An exposed β-strand edge needs precisely spaced hydrogen-bond partners, while a patch of greasy side chains needs nonpolar cover of the right shape. The site on this target, a GNAT family acetyltransferase from Bacillota, presents both problems to a 93-residue minibinder. All structures and binding effects described here are inferred by computation, and none is measured.

Target: MIEIRYVKAEDKEFWYSLDKHLPEREFVNKISNKRGYILLDNNKPIGLLRYNLFWDNTPFCTMLYIDCNYHRKGYGKKLMEMFLIKGI

Starting binder: PSLAEELEFRLRNSPVLASLPLDRIIALIRREPLEDDIDELIAFVGLYRKEGGRLRKVGGIMVEVEVPADASEDDLRDAVDEFVERIESMVEN

Predicted structure:
């Protein structure tokens, strides 16, 4: 079962296992501003996406990571499609 | 052709990106000093979909690559390859 949701504080260990260079202050900002997503497979976090707003209204994806054990199974595409359809 | 035009061409012709619900891709690249001997190239890739006869920007992708401040033409071409690889891997993985 695949779920995509906004990142939460409890996801910190998972997040930094893939996205090692995000400043901690910016991780907190992604949570409060709902600019980070977690993709879960059977309640296990396996992917993430984060974005910024360009021109105050256009979301620009700045990172999309999938756990290397889950590569090439369509998860990256699913996360990108959600991002392009849902937007802000 | 410029680096941005080359990136745009590569992304428009990418089989990986062809599966996404997009109708047009536009790319820009900025080059900024980062350190005395390092520049940063920043790619801004706008993603568009045609909706009701109108072209709508539905999102974008932003990625950065470091190059030598004295980067050769080959270094810059390698940077475009890296942009394409990173963008395609987002979708492919």

At the start, the binder's third strand pairs with target P59 and C61. Binder L20, L22, L47 and I61 cover the target's helical M80 and L84, and the binder's C-terminal end meets target L64, R72 and K77. Each variant is built on the best design so far and compared with it.

## Variant 1

V58→L has a strongly negative predicted effect. Binder V58, on the third strand, only grazes target P59 and L84, yet leucine leaves the complex without a reliable model. Valine's β-branched shape suits strands, so the edit may disturb the backbone near the pairing. The starting design stays.

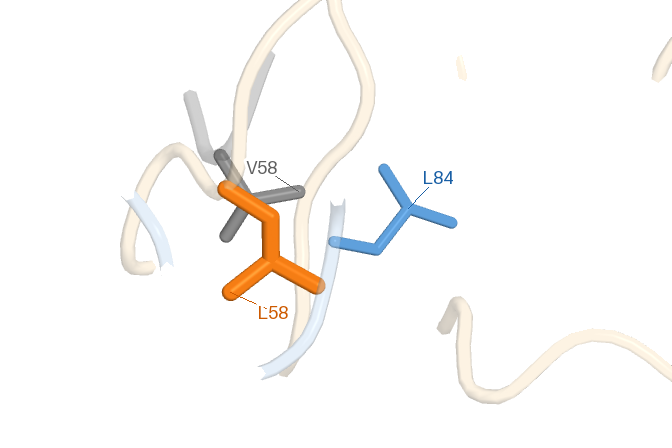
V58→L beside target L84, with the old side chain gray, the new one orange and target residues blue. These views use one predicted model apiece and draw its polar contacts as dashes; the discussion ignores those that don't recur across predictions.

## Variant 2

L20→T + G60→V + N93→L underperforms badly in silico and is dropped. Originally, binder L20 covers target M80 and L84, G60 hydrogen-bonds through its backbone to P59 and C61, and N93 bonds likewise to R72. The variant has no dependable placement. Threonine offers less nonpolar cover and valine could crowd the paired strands, but the causes cannot be separated.

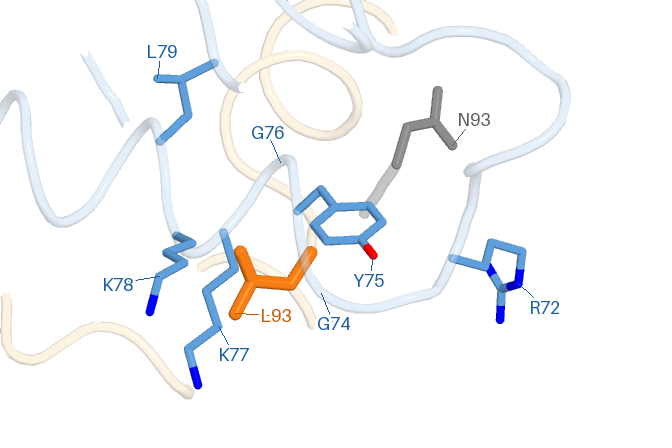
N93→L, laid onto the earlier pose, near target R72, Y75 and K77.

## Variant 3

V45→M + R49→N + R86→L is far inferior by the score and is discarded. The original contacts are faint: binder V45 with target F60, R49 with L84 and I85, and R86 with M63. Such marginal contacts do not explain why the model can no longer place the binder with confidence.

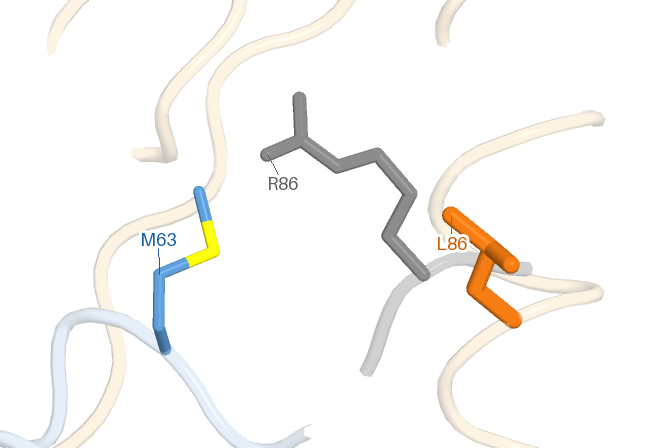
R86→L, superimposed on the earlier pose, with target M63.

## Variant 4

V45→W + V91→S + E92→Q is expected to hurt greatly, so the starting design remains. In its last helix, binder V91 rests against target K77 and E92 forms a salt bridge with R72. Serine gives up nonpolar surface, glutamine removes the charge, and tryptophan adds bulk near target F60. Any of these could underlie the uncertain pose.

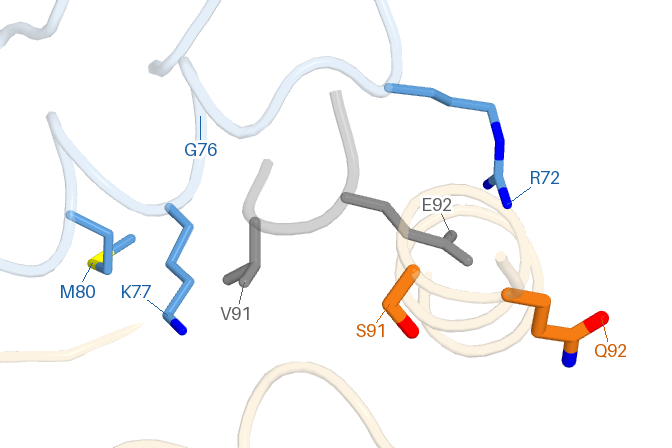
V91→S + E92→Q, laid onto the earlier pose, near target R72, K77 and M80.

## Variant 5

L47→H + K57→L + E92→D also underperforms heavily in silico and is set aside. Before the edits, binder L47 lies against target L84 and K57 against T58. Afterwards, no trustworthy arrangement emerges. Histidine brings polarity to a greasy contact, and aspartate keeps the charge but may be too short to reach target R72.

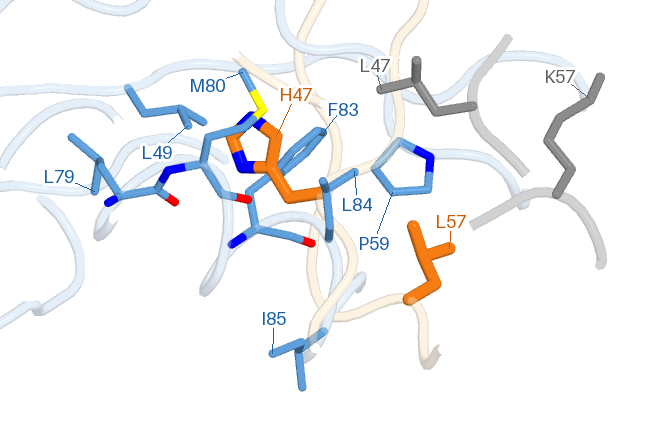
K57→L + L47→H, superimposed on the earlier pose, near target P59, F83 and L84.

## Variant 6

For S19→G + V45→A + M62→L, the predicted effect is sharply negative, and nothing is kept. Binder S19 and V45 make only glancing contacts, whereas M62 bonds to the backbone of target C61 and leans on T62. Glycine may loosen the binder's second helix, or branched leucine may fit the strand junction poorly; the model is too uncertain to say.

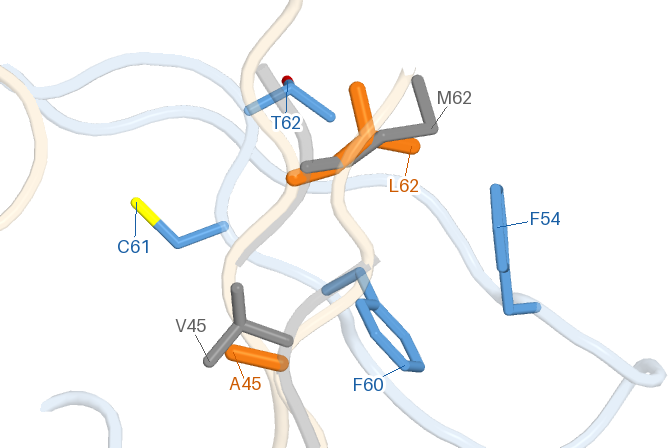
M62→L + V45→A with target F54, F60, C61 and T62.

## Variant 7

G46→P outperforms the starting design in silico. Binder G46, on the second strand, has no lasting target contact. Proline settles against target F60, and binder K57 gains a contact with W55.

Proline often disrupts strands, but its ring stacks well on aromatic side chains and restricts a backbone that glycine leaves flexible. Both properties plausibly help here. As the only edit, it earns the credit, and this variant becomes the best design so far.

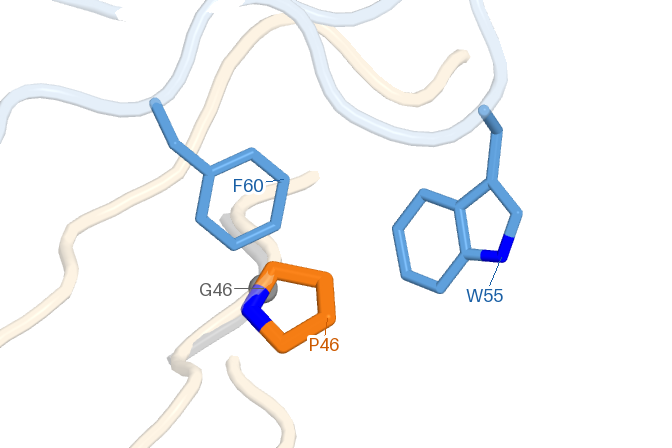
G46→P with target W55 and F60.

## Variant 8

I61→V is far inferior by the score and is not retained. Binder I61 sits within the pairing strand and presses on target M80. Valine keeps the β-branch and is just one carbon smaller, yet the pose becomes unreliable. That extra reach may be needed to fill the space beside M80.

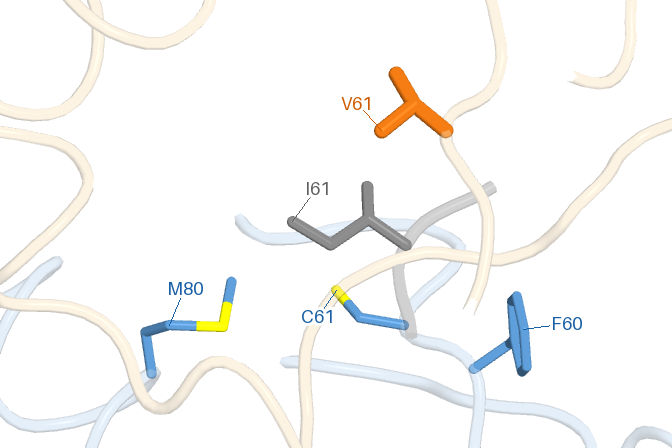
I61→V, laid onto the earlier pose, with target F60, C61 and M80.

## Variant 9

P21→R + R49→M + V58→Y is expected to hurt severely and is dropped. The original binder residues lightly brush the target, P21 at E81 and the others around L84. Arginine could in principle pair with E81, but no credible pose appears. Tyrosine, like leucine earlier, may be too large for binder position 58.

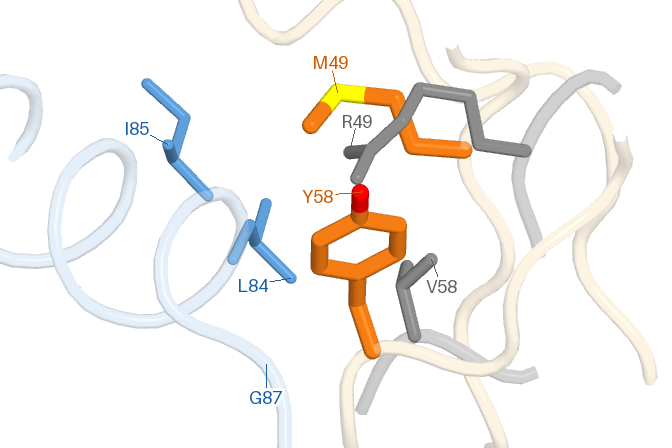
V58→Y + R49→M near target L84, I85 and G87.

## Variant 10

The predicted effect of I61→L + M90→F + V91→Y is strongly negative, leaving the G46→P design in place. These binder positions meet target M80, L64 and K77, and the variant cannot be positioned reliably. The aromatic rings may overfill the space. Leucine matches isoleucine in size but branches differently, so shape could also matter at binder position 61.

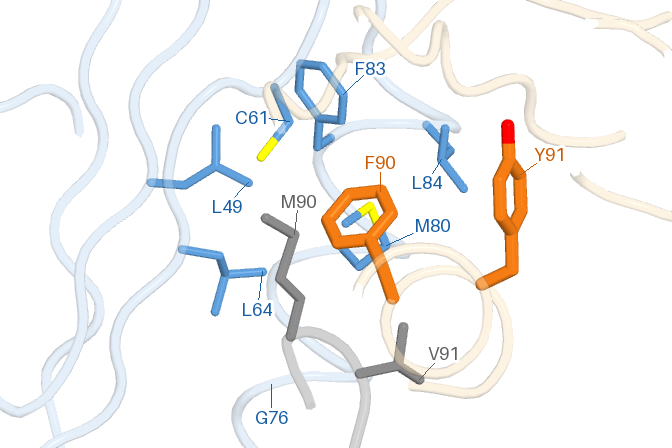
M90→F + V91→Y, superimposed on the earlier pose, near target L64, M80 and F83.

## Variant 11

S19→T + R49→Y + K57→L underperforms by a wide margin in silico and is discarded. Binder S19 and R49 are peripheral, but K57 lies against target W55 and T58. Leucine lacks lysine's long, flexible chain and charge, which might contribute to the unresolved pose, though K57→L is never tested alone.

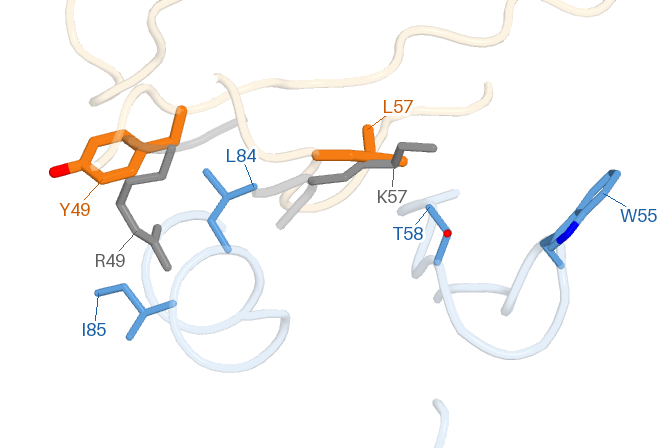
K57→L + R49→Y with target W55, T58, L84 and I85.

## Variant 12

I26→E + A43→F + M62→A is superior by the score and becomes the best design so far. Binder positions 26 and 43 make no stable target contact before or after. At position 62, alanine keeps the backbone bond to target C61 but trades methionine's contacts with F54 and T62 for one with F60.

Binder L28 and F44 now reach target W55, and F44 also meets F60. Meanwhile, binder K57 leaves W55 and M90 leaves M80. The smaller alanine may let the target's aromatic rings nestle closer, although the other edits could act through the binder's fold.

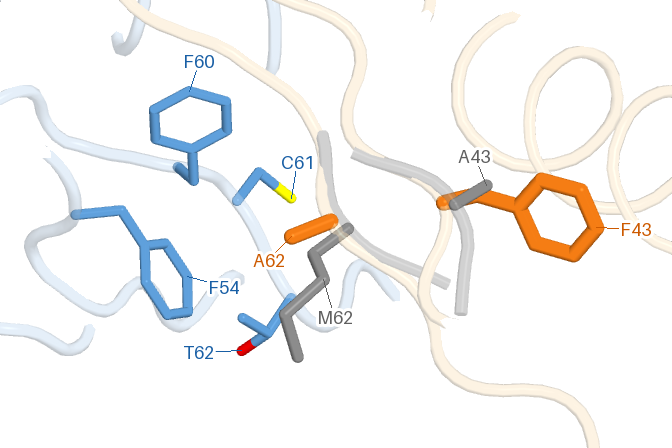
M62→A + A43→F with target F54, F60, C61 and T62.

## Variant 13

L22→F + R86→Y + M90→L is expected to hurt considerably and is not kept. Binder position 22 loses its hold on target L84, although P21 gains a contact there. Binder Y86 only skims target M63 and L64, and L90 touches L64 as methionine does. Poorer cover of L84 is one possible cause.

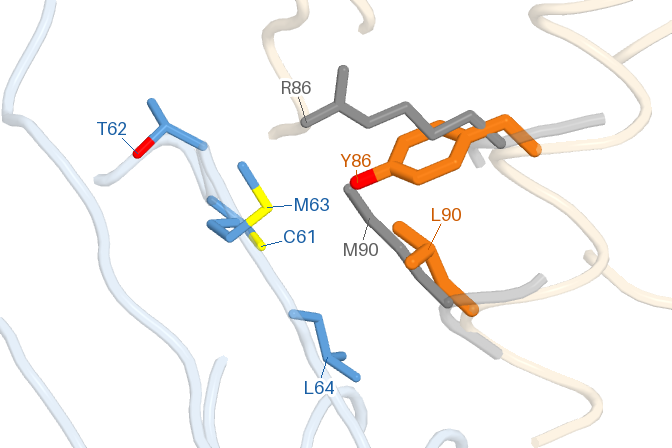
M90→L + R86→Y with target C61, T62, M63 and L64.

## Variant 14

V91→I leaves the score essentially unchanged. Isoleucine preserves both the backbone bond and the packing with target K77, while binder L20 loses its contact with L84. The added carbon seems tolerated without benefit, so V91 stays.

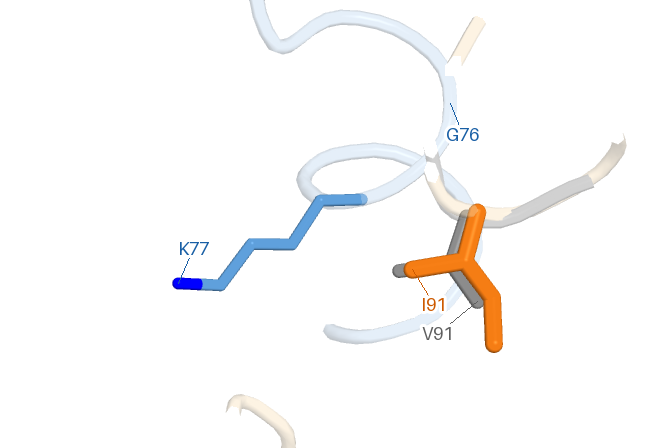
V91→I with target G76 and K77.

## Variant 15

L22→V + R49→E + M90→F is inferior by the score and is dropped. Binder F90 reaches beyond target L64 to L49, Y65, I66, G76, L79 and M80, and binder S19 gains K77.

Target L84, however, loses partners. Binder V22 hardly reaches it and L20 lets go. Binder R49 hydrogen-bonds to the L84 backbone in the best design so far, a bond that glutamate does not make. These losses plausibly outweigh any benefit from the phenylalanine.

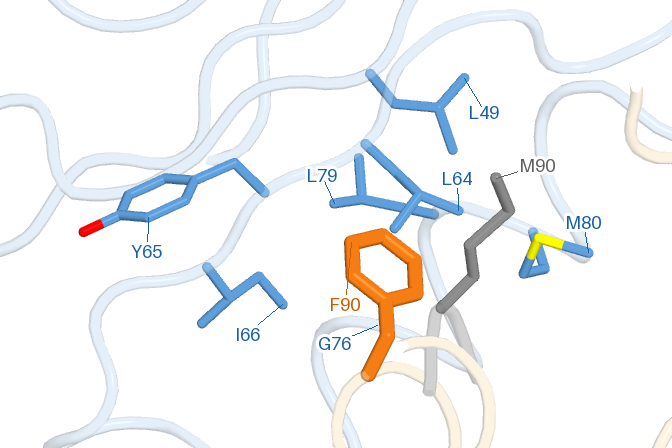
M90→F among target L49, L64, I66, L79 and M80.

## Variant 16

S19→Y + L20→I + M90→Q has a large negative predicted effect and is discarded. Binder Y19 lies on target K77 and E81, while Q90 keeps L64, adds Y65 and hydrogen-bonds to the I66 backbone. But binder I20 no longer covers target M80, L22 and R49 release L84, and L28 leaves W55. The new contacts apparently cannot compensate.

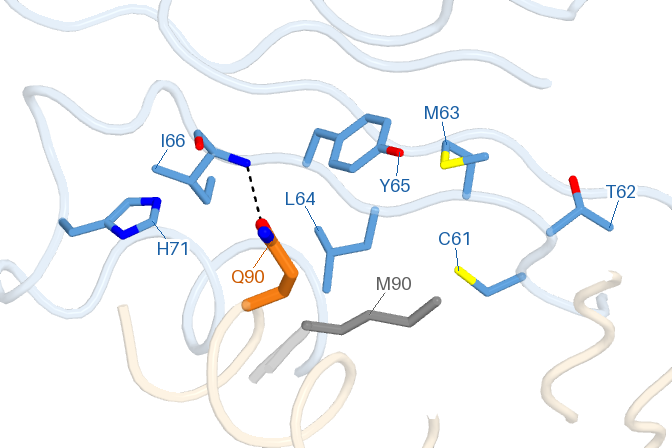
M90→Q near target L64, Y65 and I66.

## What the predictions favor

The best design overall is variant 12, carrying I26→E + A43→F + G46→P + M62→A. It far outperforms the starting design in silico, and its interface is modelled with confidence.

Final binder: PSLAEELEFRLRNSPVLASLPLDRIEALIRREPLEDDIDELIFFVPLYRKEGGRLRKVGGIAVEVEVPADASEDDLRDAVDEFVERIESMVEN

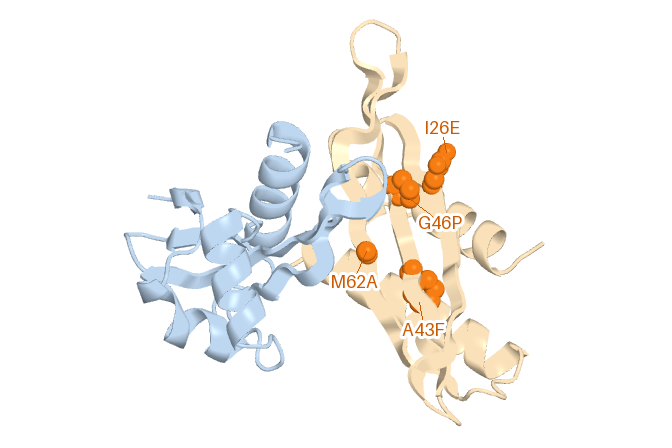
The final complex, with the target pale blue, the binder pale orange and the changed side chains as orange spheres.

The predictions favor backbone pairing from binder G60 and A62 to target P59 and C61, with close nonpolar packing around it. Target F54, W55 and F60 are covered by binder L28, F44, P46 and A62. Proline at 46 is the only improvement isolated, while alanine at 62 is supported as part of a group.

On the target's helix, M80 and L84 appear to want well-fitted aliphatic partners: leucines at binder positions 20, 22 and 47, and isoleucine at 61. Binder R49 adds a hydrogen-bond donor for the L84 backbone. At the far end, the favored design keeps methionine at 90 against target L64, valine at 91 against K77 (isoleucine does about as well), and glutamate at 92 opposite R72.

The predictions argue against enlarging binder V58 or shortening I61, even conservatively. They also disfavor buying new contacts around binder position 90 at the cost of uncovering target M80 and L84.